Client: How does a nanobody grip a site where positively charged side chains sit beside hydrophobic ones and the exposed backbone of a strand? The target is a RelE/ParE family toxin from a type II toxin-antitoxin system of Pseudonocardiales.

Target sequence: MTYKIEVDPEARDQIRGLPPALLNALGEVMSMLELTPWHGAPFVAANPDGSVRQIVFGHGGTTVVVYMILEHQLRVDVLKVMWVG

Starting nanobody: EVQLVESGGGLVQPGGSLRLSCAASGFTLGNTEMAWFRQAPGKEREFVAESSPLWSPRYGASVVGRFTMSRDDSKNTVYLQMNSLRAEDTAVYYCAALELGTGSTVYQYWGQGTLVTVSS

Co-folded model of the target and the binder:
């Protein structure tokens, strides 16, 4: 069972601008999102069961993907990909 | 040298099906977003479909449910399966490529196009 990955227009532009090393790391994250999207951390710590999740990735943990799980549709919407460092 | 060569266009009746191919050289599909666009005479170029190594295929509203894009990495080729064709699908279909990791956010390479005519 796999989730369909959709990416908001802003996030598409953010991903297209990433350097190769971060694209490789994101590829691994996207594979995880297709299979086990609930393994990401809650975006709002006070709402640990919330459907909006985040994953830190990249060398040194400087980049974050924020996404929303639409469980009934077996879909993940990637909302943002941003540098936190 | 990057090249994109479309093939498979032709004349088909309404309700029929057609499969377009785009053979790519000069890069590998694994790091490349591939897309189909189309342009009818006197109209603006229209997005049709996109295949990304990072996310699920996307389709234009006018073709969703009828067209399916796929890729075959062993042949460095992408396909557009067009079903339930209508007269308004008549256009020149273009293959386009965006190489990830280069900083570009727009499609960098374009084929010359293949004509699809849907007519009785």
């Amino acid at each position: 069972m796999t989730y369909k990955i959709e990416v908001d227009p802003e996030a598409r532009d953010q991903i297209r601008g990433l350097p190769p090393a971060l694209l490789n790391a994101l590829g691994e994250v996207m594979s995880m999102l297709e299979l086990t999207p609930w393994h990401g951390a809650p975006f709002v710590a006070a709402n640990p069961d919330g459907s909006v999740r985040q994953i830190v990735f990249g060398h040194g943990g400087t980049t974050v993907v924020v996404y929303m799980i639409l469980e009934h549709q077996l879909r993940v919407d990637v909302l943002k990909v941003m540098w936190v460092g | 040298e990057v090249q994109l060569v479309e093939s498979g266009g032709g004349l088909v009746q309404p309700g029929g099906s057609l499969r377009l191919s785009c053979a790519a050289s000069g890069f590998t599909l694994g790091n490349t977003e591939m897309a189909w666009f189309r342009q009818a005479p006197g109209k603006e170029r229209e997005f049709v479909a996109e295949s990304s190594p990072l996310w699920s295929p996307r389709y234009g509203a006018s073709v969703v449910g009828r067209f399916t894009m796929s890729r075959d990495d062993s042949k460095n080729t992408v396909y557009l399966q067009m079903n339930s064709l209508r007269a308004e699908d008549t256009a020149v279909y273009y293959c386009a490529a965006l190489e990830l990791g280069t900083g570009s956010t727009v499609y960098q390479y374009w084929g010359q196009g293949t004509l699809v005519t849907v007519s009785s």

Consultant: It has to cover the nonpolar surface while giving partners to the polar groups it strips of water. Every structure and outcome here is computed, and none has been checked by experiment. Numbering is sequential along each chain and follows no antibody scheme.

At the start, the binder's Glu33 in CDR1 and Glu50 in CDR2 form salt bridges with target Arg16, while Leu98 and Leu100 in CDR3 lie against it. In CDR2, Trp55 covers target Ile5, Val7, Arg12 and Ile15, and Ser56 hydrogen bonds to the backbone of target Ile5. Binder Arg58 sits near the like charges of target Arg12 and Arg16.

Client: Call the best design so far the template. The first step puts asparagine in place of Glu33, the partner of target Arg16, and arginine in place of Pro57, which grazes target Lys4. What happens?

Consultant: Predicted binding is greatly reduced, and no reliable complex emerges. Losing the salt bridge is a plausible cause, but the two edits cannot be separated.

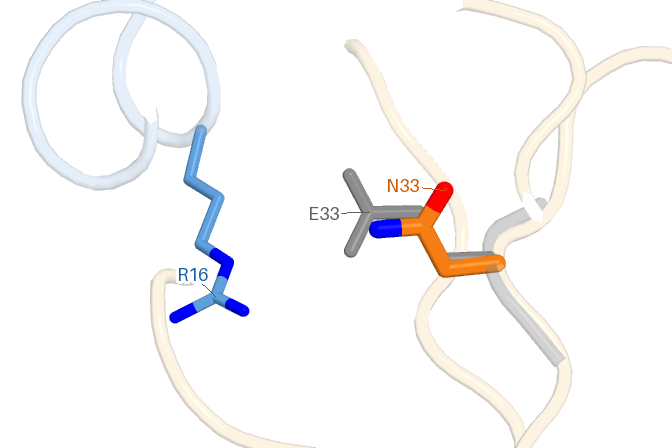
Asparagine in place of Glu33 near target Arg16, with the old side chain gray, the new one orange and target residues blue. Only one of the repeated predictions is pictured each time, with dashes for its possible hydrogen bonds; the text follows the consensus of the predictions, so the two can differ.

Client: What about alanine in place of Leu100, which rests against target Arg16?

Consultant: That design is far less likely to bind, by the model, and has no settled placement. Leucine probably supplies a fitted cover for the arginine's hydrocarbon stem, which alanine is too short to provide.

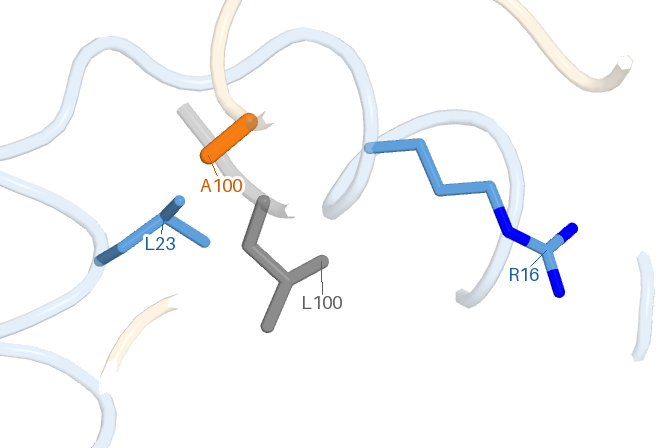
Alanine in place of Leu100, with target Arg16 and Leu23.

Client: And tryptophan in place of Thr105, a CDR3 residue that brushes target Asp13 and Arg16?

Consultant: Predicted binding falls sharply. There is no dependable structure to inspect, though the large ring may not fit at this edge.

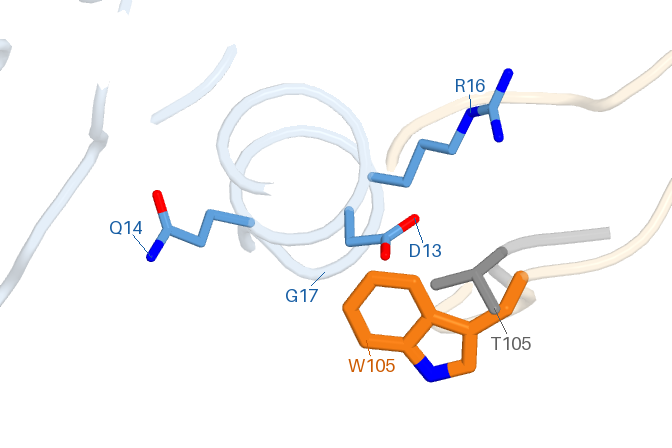
Tryptophan in place of Thr105, with target Asp13, Gln14, Arg16 and Gly17.

Client: Next comes leucine in place of Trp55, which covers the target patch around Ile5 and Ile15, with aspartate in place of Gly103, which skims target Arg16.

Consultant: The pair greatly reduces predicted binding and leaves the docking uncertain. I suspect the loss of the broad indole ring, although aspartate could also disturb CDR3.

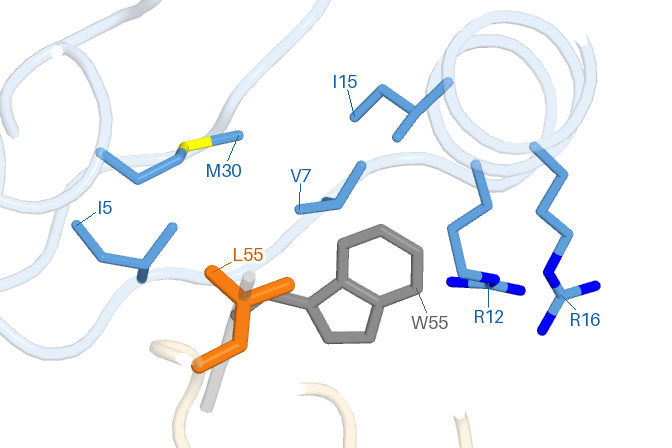
Leucine in place of Trp55, laid onto the earlier design's pose, with target Ile5, Val7, Arg12 and Ile15.

Client: How does arginine in place of Leu100 fare, at that contact with target Arg16?

Consultant: Binding becomes much less likely, by the model, with no convincing arrangement of the chains. Trading a nonpolar neighbor of Arg16 for another positive charge probably brings repulsion.

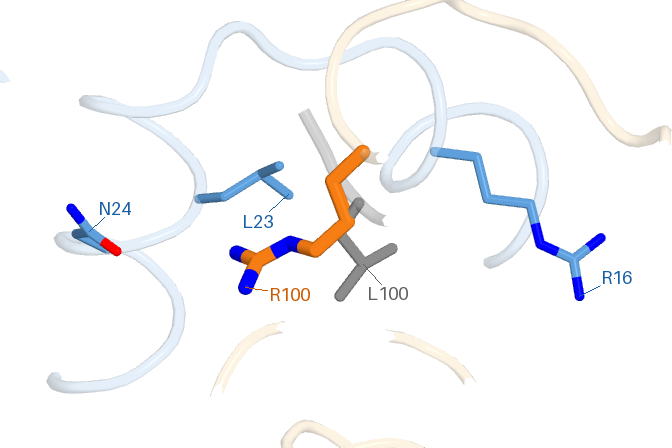
Arginine in place of Leu100, with target Arg16, Leu23 and Asn24.

Client: Take arginine in place of Asn31 in CDR1 and threonine in place of Val106 in CDR3. Neither old residue touches the target consistently.

Consultant: Predicted binding is improved, and both edits enter the template. Arg31 lies against target Pro20 and hydrogen bonds to target Asn24, while binder Thr105 gains a backbone hydrogen bond with target Arg16. Thr106 makes no lasting contact. Arginine's longer reach is the likelier explanation, but neither edit appears alone.

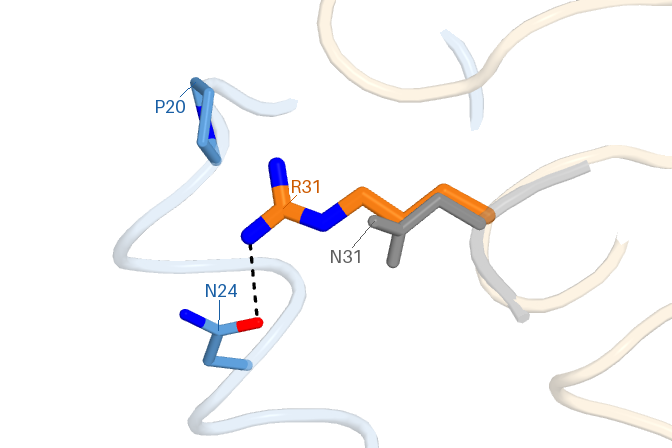
Arginine in place of Asn31, with target Pro20 and Asn24.

Client: Now methionine in place of Leu98 and glycine in place of Thr105. Both old residues lean on target Arg16, and Thr105 has that backbone bond.

Consultant: Predicted binding is much reduced, and the binder finds no clear position. Methionine may fit less snugly, or glycine may loosen the loop.

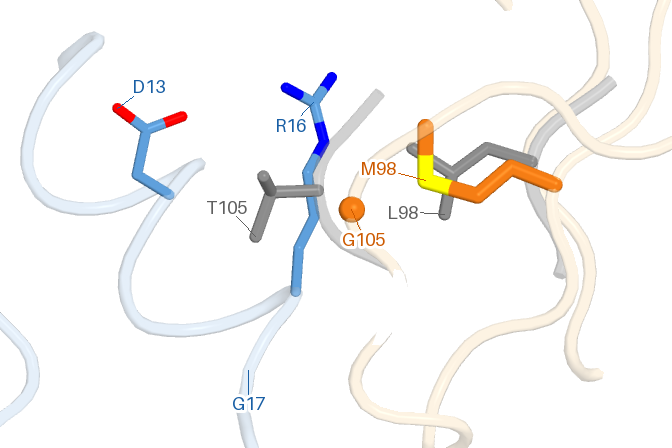
Glycine in place of Thr105 and methionine in place of Leu98, with target Asp13, Arg16 and Gly17.

Client: What of phenylalanine in place of Leu54? That CDR2 leucine lightly touches target Ile5, Ile15, Leu23, Leu26, Gly27 and Met30.

Consultant: The design is less likely to bind, by the model. Yet the ring makes firmer contact with all of those except Ile5, so the contacts do not explain the decline.

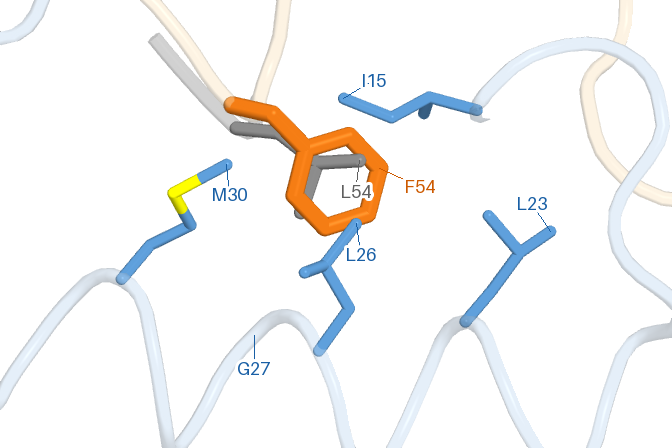
Phenylalanine in place of Leu54, with target Ile15, Leu23, Leu26, Gly27 and Met30.

Client: And aspartate in place of Glu33, which both lies against target Arg16 and pairs with its charge?

Consultant: This improves predicted binding, so Asp33 joins Arg31 and Thr106 in the template. The salt bridge survives without the packing, binder Trp55 now also presses against Arg16, and Thr105 loses its backbone bond. The shorter acid may hold the arginine where the indole can reach it.

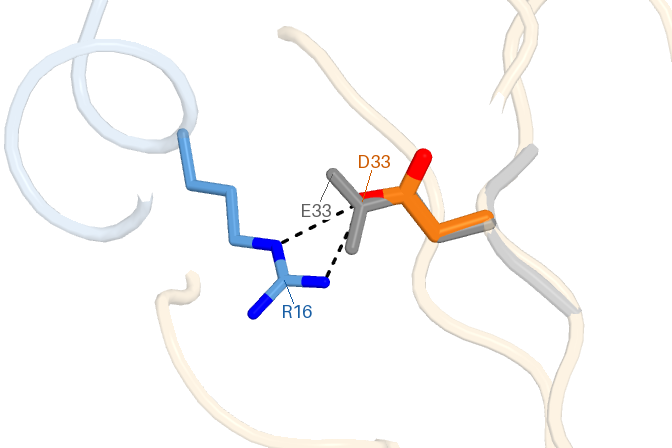
Aspartate in place of Glu33, with target Arg16.

Client: Consider phenylalanine in place of Leu100 and phenylalanine in place of Tyr107. The leucine sits against target Arg16, which the tyrosine only just reaches.

Consultant: Together they reduce predicted binding greatly. Phe100 contacts target Arg16 and Leu23, and Phe107 stays marginal, but Trp55 loses its contact with Arg16. The bulkier residue at 100 may disrupt that arrangement, though the missing tyrosine hydroxyl could also matter.

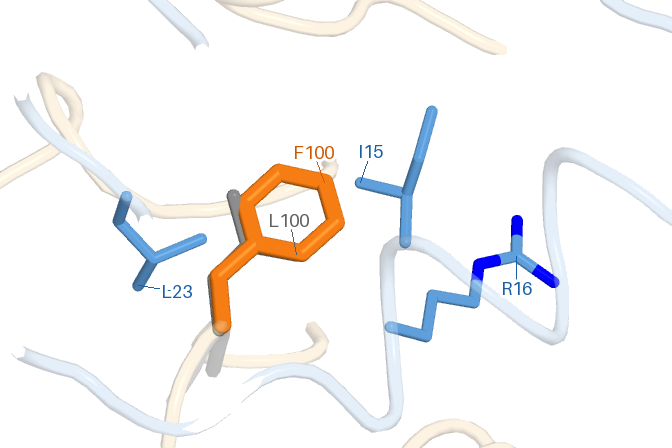
Phenylalanine in place of Leu100, with target Ile15, Arg16 and Leu23.

Client: What does glutamine in place of Ser104 do? The serine has a glancing contact with target Arg16.

Consultant: Predicted binding is essentially unchanged, and the template keeps serine. Glutamine is just as peripheral, which probably explains why its extra length matters little.

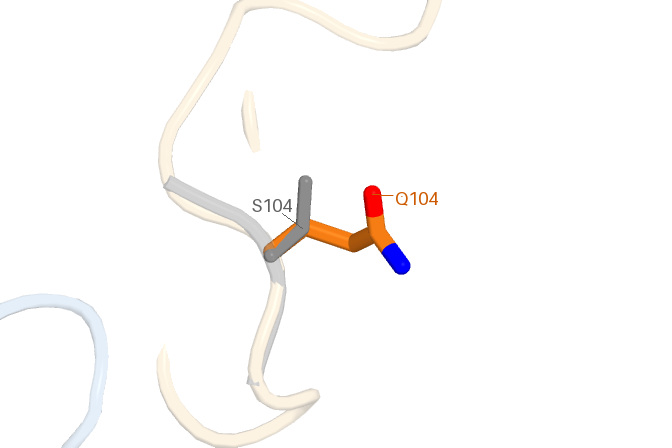
Glutamine in place of Ser104, with no target residue close enough to be drawn.

Client: Then tyrosine in place of Gly101, in CDR3 at the fringe of target Arg16, Leu18, Pro20 and Leu23?

Consultant: Predicted binding is reduced. Tyrosine settles against target Pro20, Leu23 and Asn24 and hydrogen bonds to Asn24, but binder Leu100 comes away from target Arg16. The new contacts seem not to repay that loss.

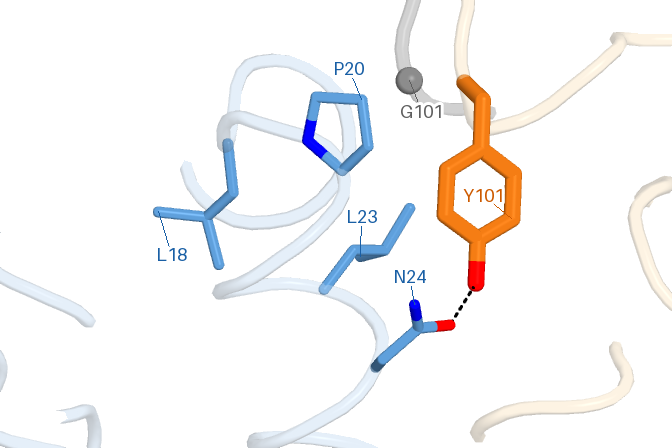
Tyrosine in place of Gly101, with target Leu18, Pro20, Leu23 and Asn24.

Client: Phenylalanine in place of Leu54 comes up again, now with Asp33 present. The leucine still skims the target surface around Leu23 and Met30.

Consultant: By the model, this too is less likely to bind than its template. The ring makes the same contacts as before, and Tyr107 gains a hydrogen bond to target Arg16, but Ser56 no longer nestles against target Ile5. The extra bulk may shift CDR2, though the earlier step shows no such loss.

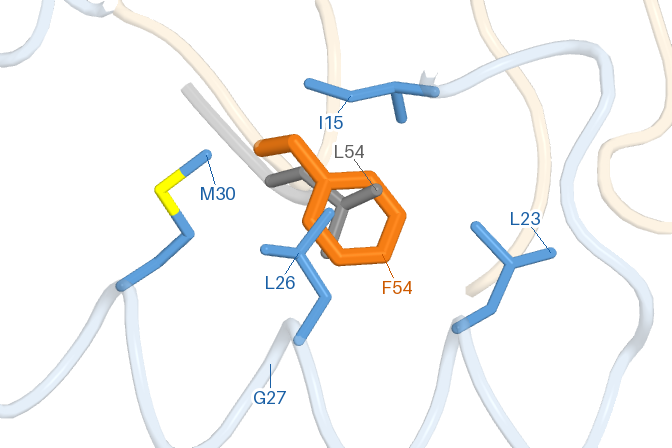
Phenylalanine in place of Leu54, beside target Ile15, Leu23, Leu26, Gly27 and Met30.

Client: How about isoleucine in place of Leu100 with arginine in place of Gly103? The leucine meets target Arg16 firmly, the glycine faintly.

Consultant: There is a large reduction in predicted binding, with no trustworthy complex. Isoleucine branches nearer the backbone and may fit poorly, while arginine adds positive charge near Arg16. Either could be responsible.

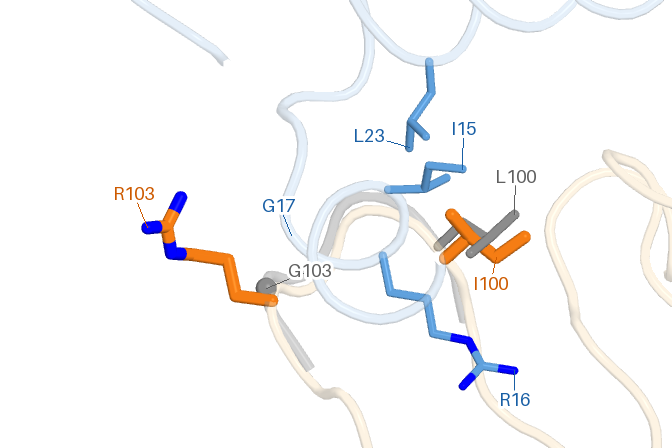
Isoleucine in place of Leu100 and arginine in place of Gly103, with target Ile15, Arg16, Gly17 and Leu23.

Client: And glutamine in place of Asp33, which forms the salt bridge to target Arg16?

Consultant: Predicted binding drops steeply, and the placement becomes uncertain. Glutamine resembles the original glutamate in size but is neutral, so this lone edit suggests that the charge matters.

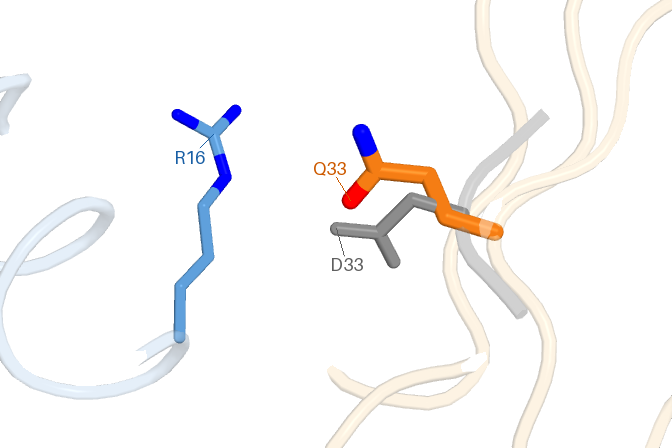
Glutamine in place of Asp33, with target Arg16.

Client: Another step has tyrosine in place of Asp33, at the same salt bridge, and lysine in place of Ser104, which grazes target Arg16.

Consultant: The model makes this design far less likely to bind and gives it no definite pose. Removing the acid and adding a base probably leaves the binder ill suited to an arginine, though each edit's share is unknown.

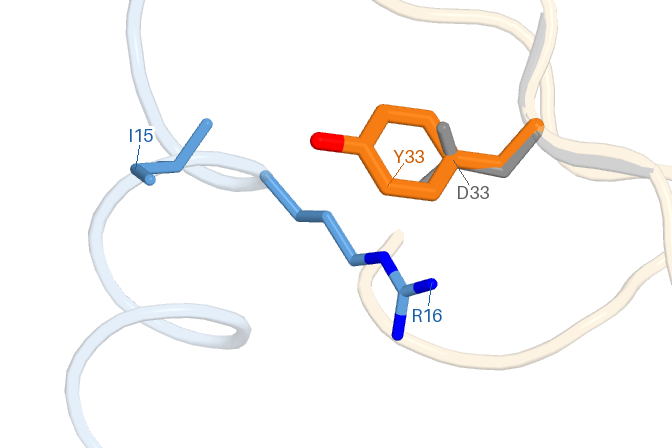
Tyrosine in place of Asp33, laid onto the earlier design's pose, with target Ile15 and Arg16.

Client: What follows from methionine in place of Trp55, which now spans target Ile5, Val7, Arg12, Ile15 and Arg16?

Consultant: Predicted binding is greatly reduced. Methionine keeps Val7, Arg12 and Ile15 but misses Ile5 and Arg16, and binder Ser56 loses its backbone pairing and packing with Ile5. A new salt bridge from Glu50 to target Arg12 and a hydrogen bond from Tyr107 to target Arg16 do not compensate. The rigid indole probably braces CDR2 against the target strand.

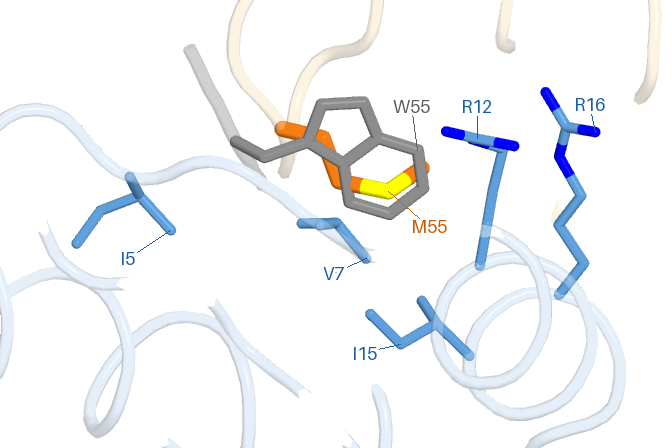
Methionine in place of Trp55, with target Ile5, Val7, Arg12, Ile15 and Arg16.

Client: And tyrosine in place of Asp33 with phenylalanine in place of Gly101? The aspartate pairs with target Arg16, and the glycine brushes the target around Pro20 and Leu23.

Consultant: Binding is much less likely, by the model, and no credible complex forms. This agrees with the other losses of the acid and with the earlier ring at 101, without isolating either edit.

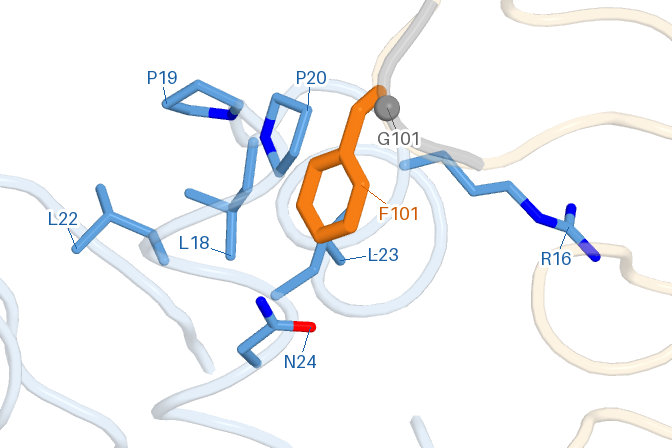
Phenylalanine in place of Gly101, laid onto the earlier design's pose, with target Arg16, Leu18, Pro20, Leu23 and Asn24.

Client: Which design comes out best overall?

Consultant: The template with arginine in place of Asn31, aspartate in place of Glu33 and threonine in place of Val106. Its predicted binding is greatly improved over the start, and its interface is modelled with confidence.

Final sequence: EVQLVESGGGLVQPGGSLRLSCAASGFTLGRTDMAWFRQAPGKEREFVAESSPLWSPRYGASVVGRFTMSRDDSKNTVYLQMNSLRAEDTAVYYCAALELGTGSTTYQYWGQGTLVTVSS

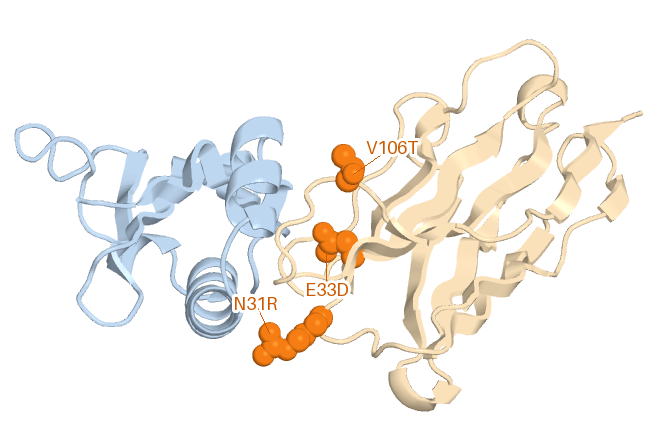
The whole final complex, with the target pale blue, the binder pale orange and the side chains that differ from the start as orange spheres.

Client: So what does this target want from a binder?

Consultant: The predictions favor surrounding target Arg16 with acids for its charge and fitted nonpolar groups for the rest of it. On the binder, that means Asp33, preferred to glutamate, together with Glu50, Leu98 and Leu100. They also favor tryptophan at binder position 55, spanning the target's strand and helix, with Ser56 paired to the backbone of target Ile5. A long hydrogen bond donor at binder position 31, reaching target Asn24, appears useful, though its gain comes together with Thr106.

They disfavor removing the acid at binder position 33, shrinking Trp55, making Leu100 small or positive, and placing aromatic rings at 54, 101 or 105. Added contacts alone do not improve predicted binding here, particularly when the packing around target Arg16 or the hold on the target strand gives way.